Side-chain swaps in a nanobody modelled against HuvX

The target is the heme utilization protein HuvX: MVEKQSHLANLAAYMQTNPEELLEKIAQDHHVTLTQVIQALPGAKIVDGSHFDAIWDEVTTWGEVLFLIHTGDVIAEISGELPSGSHSQKYFNLRHQKGLSGHIKAEHCQHIAFIERNFMKMSTASMIFLNHMGQAMFKIFVGRDEKHQLKADQLEKFRALAKKIN

The starting nanobody, numbered sequentially and not by an antibody scheme, is: QVQLQESGGGLVQAGGSLRLSCAASGFTFSDYAMGWYRQAPGKEREFVAAIITEDIINYADSVKGRFTISRDNAKNTVYLQMNSLKPEDTAVYYCAAAYARSQYALIYWGQGTQVTVSS

Nothing here is measured in a laboratory; the structures are computed, and each outcome reflects how a prediction rates the interface.

The first design carries N58S, A96M, Q103W and Y104F, and its predicted binding is about the same as at the start. In CDR2, serine preserves the hydrogen bond from position 58 to the backbone of target M120. In CDR3, M96 reaches target F119 and M120, while F104 exchanges target M122 for R117. W103 still lies against target R144 but gives up glutamine's hydrogen bond to it. Gains and losses may cancel, and the starting nanobody remains the working design.

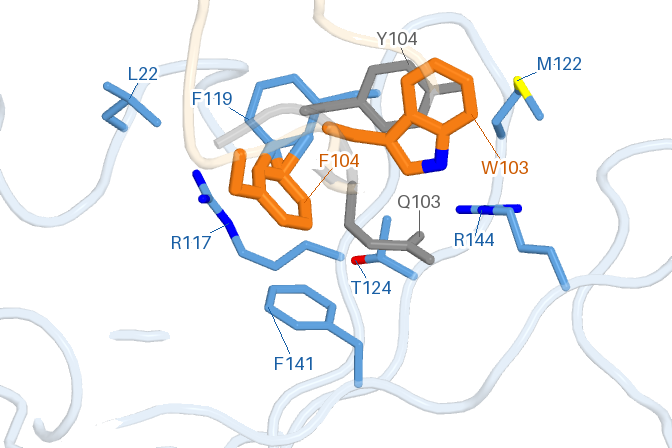
Y104F and Q103W, with old side chains gray, new ones orange and target residues, including F119, T124 and R144, blue. Throughout, dashed lines are the polar contacts of just the one model drawn; the text counts only contacts that most of the models share.

With I52L, N58H and R101Q, the modelled interaction is again essentially unchanged. Position 52 in CDR2 leaves target M120 and M122 for H148, H58 lacks the hydrogen bond to the target backbone, and position 101 stays peripheral. Framework D61 also loses its salt bridge to target K121. The contacts do not explain why these losses are tolerated, and no swap is kept.

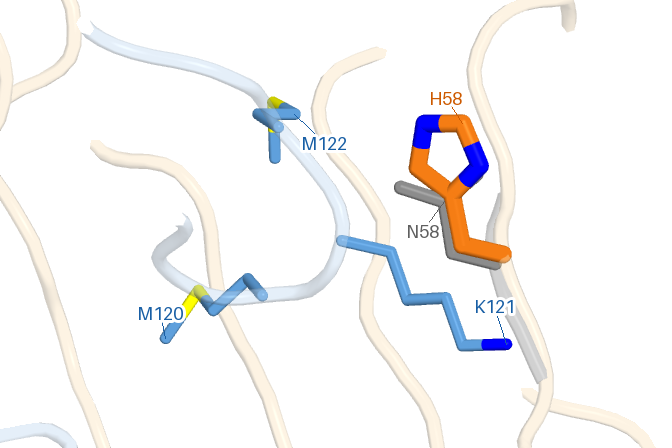
N58H beside target M120, K121 and M122.

Combining M34I, A100R, Q103W and I107F gives what is expected to be a stronger binder. W103 trades glutamine's hydrogen bond for a broad ring against target M122, T124 and R144. F107 holds target L22 but not F119, I34 in CDR1 only grazes the target, and R100 has no settled partner. These contacts single out no cause, and all four swaps enter the working design.

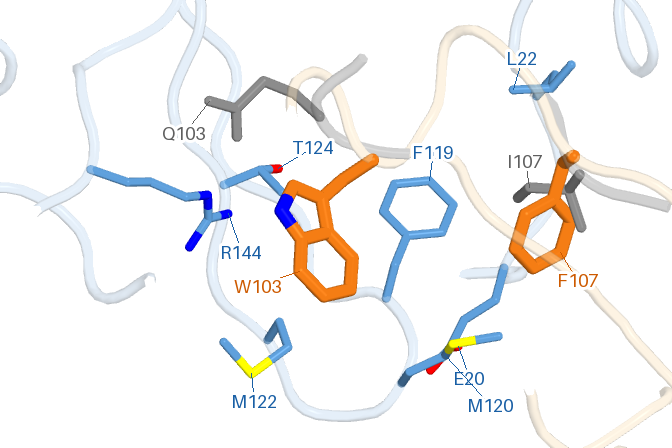
Q103W and I107F among target L22, F119, M122, T124 and R144.

Reverting one of them, W103Q, weakens predicted binding. Glutamine meets target F141 and R144, but it loses M122 and T124 and forms no hydrogen bond. A polar amide without a partner is probably a poor substitute for a large nonpolar surface, so W103 stays.

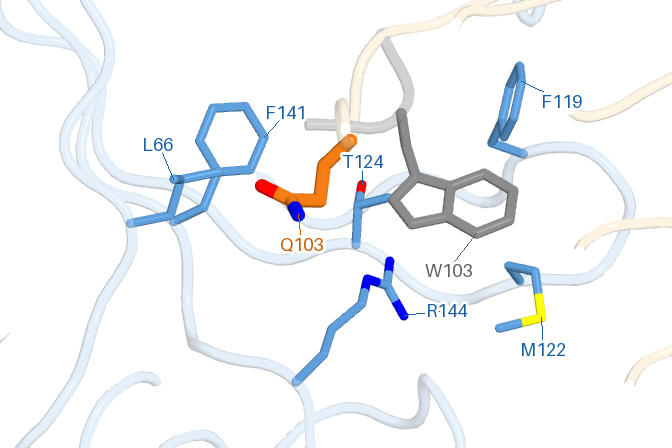
W103Q near target M122, T124, F141 and R144.

A different reversion, I34M, leaves the modelled interface about as good as before. Either hydrophobic side chain only brushes target M120, suggesting that the choice matters little, although framework Y37 and W109 gain hydrogen bonds to the target. The working design retains I34.

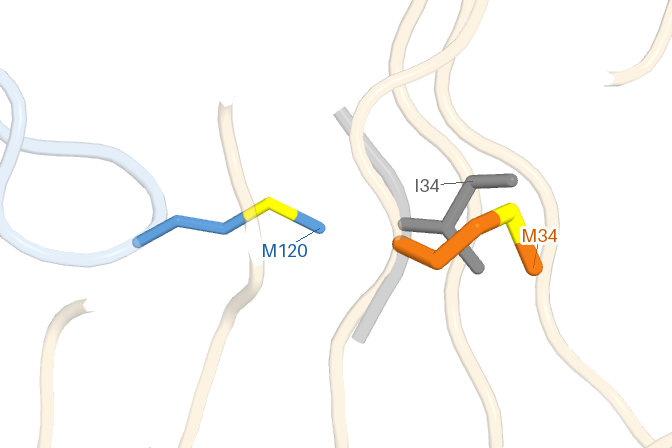
I34M shown with target M120.

When F29I, W103Q and F107I are made together, the modelled interaction gets weaker. Position 29 in CDR1 has no lasting target contact in either form. Q103 retains only target R144, and I107 lets go of target L22. The result agrees with that of W103Q alone, so the other swaps cannot be assigned blame. None is adopted.

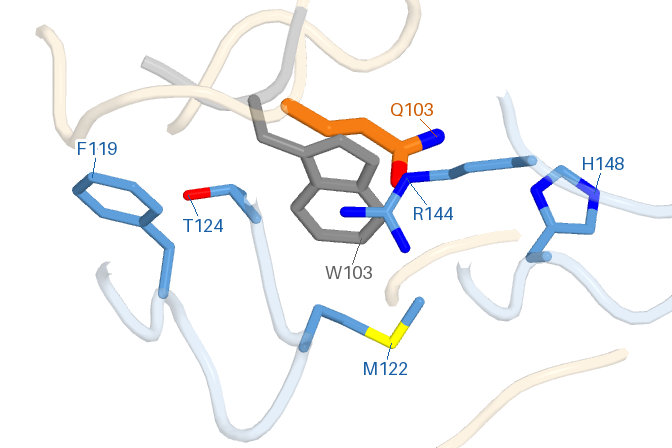
W103Q with target M122, T124 and R144.

The design with F29I, I34M and W103Q is also expected to be a weaker binder and is set aside. The two CDR1 swaps alter no direct contact. Q103 now touches target F141 and hydrogen bonds to K139, abandoning the surface that tryptophan covers, while framework R45 loses a salt bridge to target E21. The new bond apparently does not repay these losses.

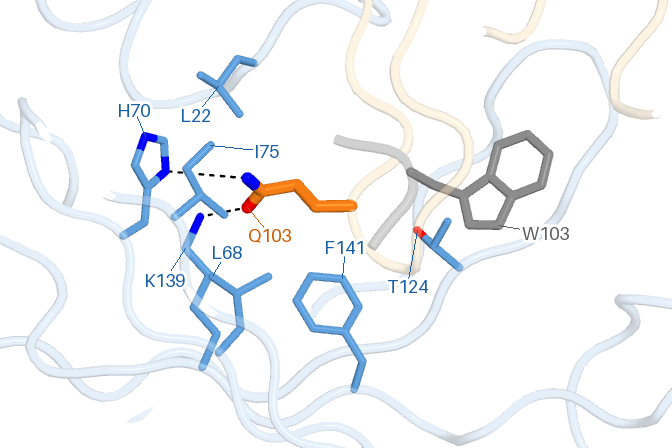
W103Q alongside target T124, K139 and F141.

Next come E54D, Y99S and W103Q, and the modelled interface improves. D54 in CDR2, like the glutamate before it, has no stable partner, and the small S99 largely withdraws from target E77. Q103 this time rests against target L66, F141 and R144, hydrogen bonding to R144 and the backbone of V142. Binder R100 and Y104 both engage target H148. Removing the bulky tyrosine may let CDR3 settle where the amide is satisfied, though Y99S is not tested alone. All three swaps join the working design.

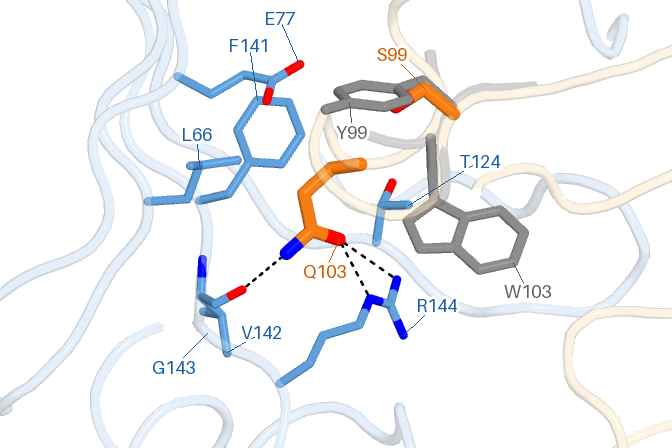
W103Q and Y99S amid target L66, E77, F141, V142 and R144.

R101K, A105G and F107P together are predicted to weaken binding. Lysine keeps the charge at 101 but not arginine's salt bridge to target E77, turning instead to L66 and R144. Proline touches target L22 in place of F119 and M120, and binder Q103 loses its bond to target V142. Glycine and proline may also disturb the shape of CDR3, and the working design stands.

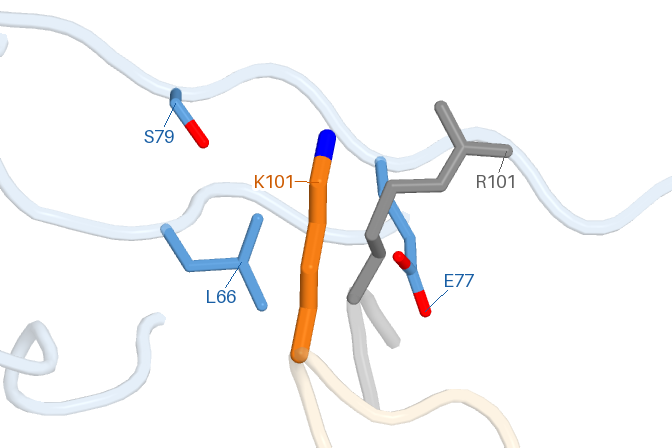
R101K near target L66, E77 and S79.

With R101L, Y104V and F107Y, the modelled interface deteriorates sharply. Leucine cannot form the salt bridge to target E77. Valine, lacking tyrosine's ring and hydroxyl, loses target F119, M122 and the hydrogen bond to H148, while Y107 moves from target F119 and M120 to I75. Binder S99 and S102 gain hydrogen bonds to target E77, but uncovering the hydrophobic patch probably costs more. The swaps are dropped.

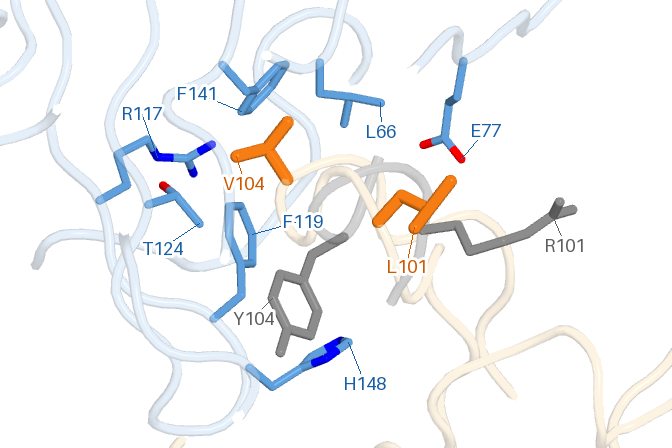
Y104V and R101L with target L66, E77, F119, T124 and H148.

Introducing R100H, S102E and Y104W makes little difference to predicted binding, and the design is not carried forward. H100 releases target H148, and E102 shifts from the like-charged target E77 to I75. Binder R101 loses its salt bridge and Q103 its hydrogen bonds. W104, however, covers target F119, M120 and M122, which may offset the polar losses.

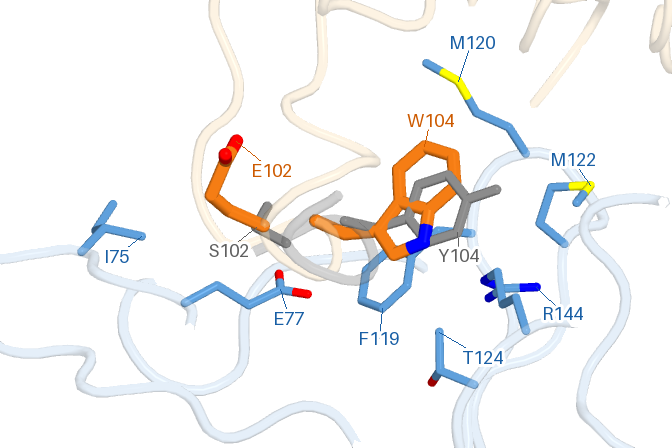
Y104W and S102E beside target I75, E77, F119, M120 and M122.

A design bearing A50Y, T53Y, N58Y and F107Y is expected to be a much weaker binder and is discarded. It cannot be placed reliably on the target, so its contacts are unknown. In the working design, A50, N58 and F107 all meet target M120, and T53 meets target H148. Several bulky rings plausibly crowd this close fit.

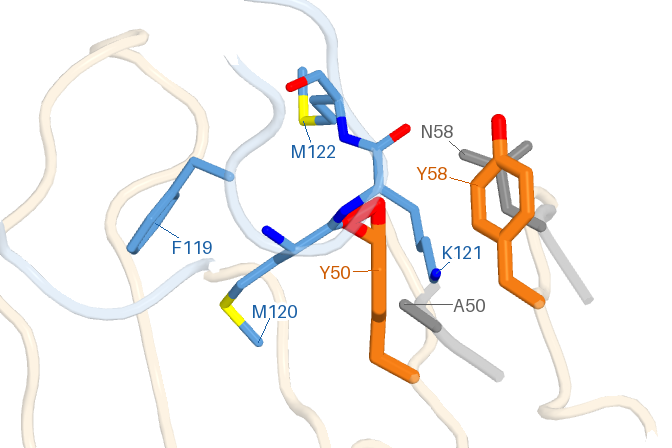
A50Y and N58Y with target F119, M120, K121 and M122.

After S99D, Y104F, A105G and F107A, the modelled interaction gets weaker. D99 places a negative charge near target E77, and binder R101 loses its salt bridge there. F104 preserves the ring contacts but cannot hydrogen bond to target H148, and A107 no longer reaches target F119 or M120. Any of these could contribute, and none is retained.

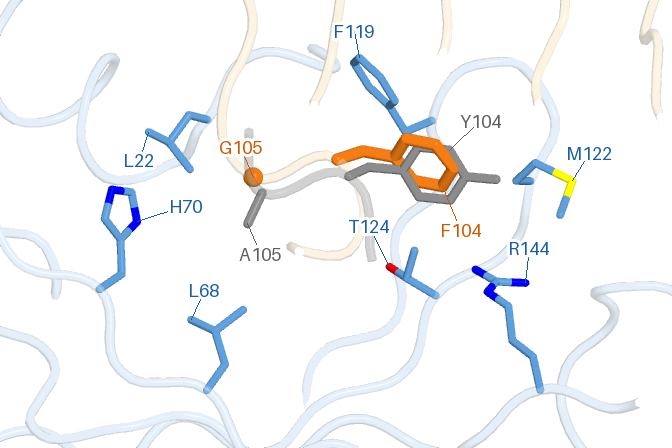
Y104F and A105G near target L22, F119, M122 and T124.

The set I56V, A96R, S102T and L106V likewise lowers predicted affinity. The shorter valines loosen the contact of position 56 with target M122 and remove that of 106 with target I75. R96 gains a salt bridge to target E21 and T102 adds target L68, but binder F107 slips off target F119. Lost hydrophobic contact seems to outweigh the additions, leaving the working design unchanged.

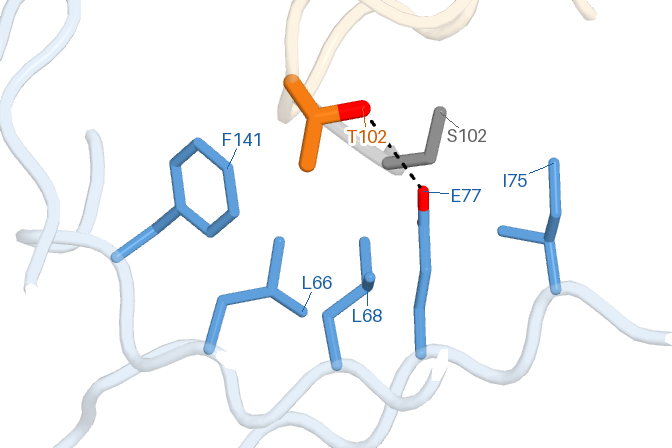
S102T among target L68, I75 and E77.

R100L, A105G and F107A make the modelled interaction far weaker and are not kept. L100 loses target H148, as does the hydrogen bond from binder Y104, and A107 again leaves target F119 and M120. Position 105 has little contact to lose, although glycine may make the loop more flexible. Releasing two parts of the target at once could account for the size of the decline.

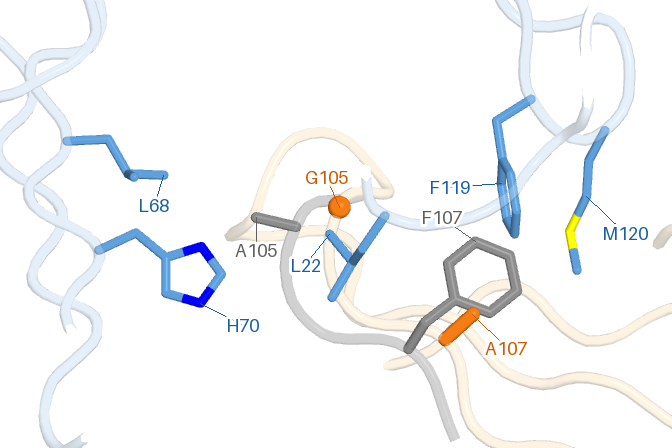
A105G and F107A shown with target L22, F119 and M120.

The single swap F107I is predicted to strengthen binding and enters the working design. Where phenylalanine lies against target F119 and M120, isoleucine contacts L22 and F119. Binder Y37 and A98 also close on target F119, and framework R45 hydrogen bonds to the backbone of target E20. The smaller branched side chain appears to let its neighbours approach while still filling the space.

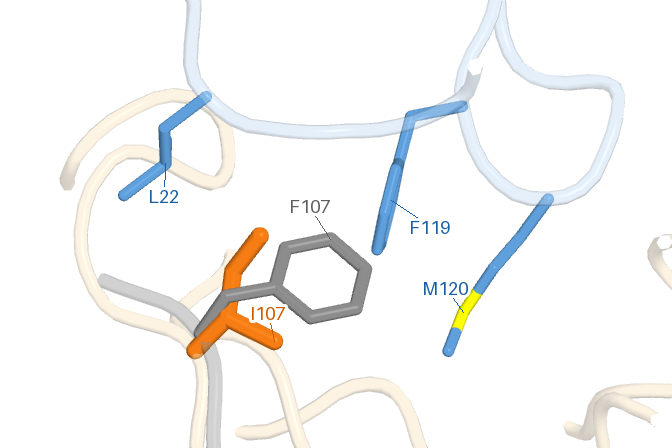
F107I beside target L22, F119 and M120.

With N58L, R100Q, Q103I and A105H, the modelled interface deteriorates greatly, so the working design is retained. Leucine forfeits the hydrogen bond to the backbone of target M120, and isoleucine those to target V142 and R144. Q100 bonds to target H148 through a backbone contact, and H105 gains target L68, H70, I75 and K139. The added surface may displace CDR3 or simply fail to replace the lost bonds.

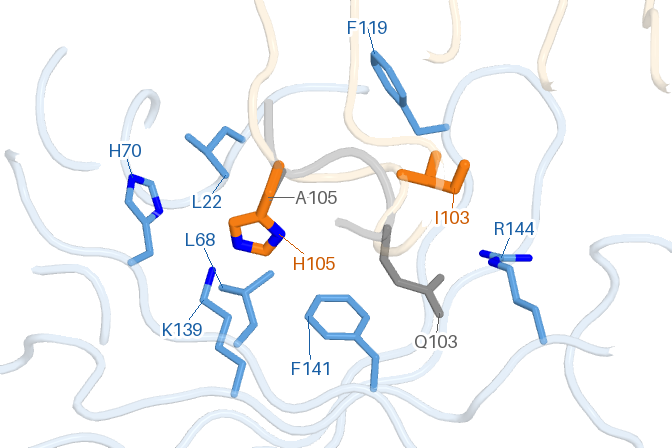
Q103I and A105H amid target L68, H70, F119, K139 and R144.

The best design overall is the one produced by the lone F107I swap, and it is expected to be a far stronger binder than the start. It carries M34I, E54D, Y99S and A100R, with positions 103 and 107 back at their original residues: QVQLQESGGGLVQAGGSLRLSCAASGFTFSDYAIGWYRQAPGKEREFVAAIITDDIINYADSVKGRFTISRDNAKNTVYLQMNSLKPEDTAVYYCAAASRRSQYALIYWGQGTQVTVSS

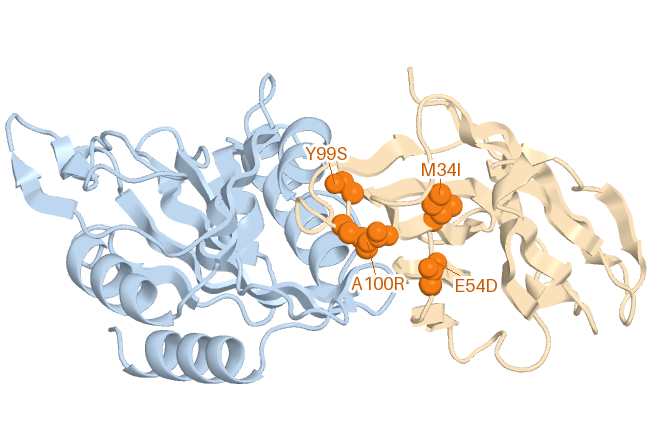
The whole final complex, with the target pale blue, the binder pale orange and side chains that differ from the start as orange spheres.

The predictions favor a binder that surrounds target F119, M120 and M122 with well-fitted hydrophobic surface. Framework Y37 and F47, CDR2 A50, I52 and I56, and CDR3 A98, Y104 and I107 supply it. Position 104 appears to need an aromatic ring, and in the final loop isoleucine is preferred to phenylalanine at 107. Nearby, binder L106 covers target I75.

Around this core, the favored design pairs binder R101 with target E77, binder R100 and Y104 with target H148, and framework R45 and D61 with target E21 and K121, respectively. Binder N58 bonds to the target backbone, though this and several other polar contacts can be lost without a clear penalty. Position 103 depends on its surroundings: glutamine is favored in the loop that bonds it to target V142 and R144, and tryptophan in the earlier loop that does not.

The predictions disfavor combinations that crowd CDR2 with tyrosines, shorten the hydrophobic side chains at 56, 104 or 106, put alanine or proline at 107, place aspartate at 99 or glycine at 105, or make both 58 and 103 aliphatic. Because these swaps occur in groups, each warning is firmer for the combination than for any one residue.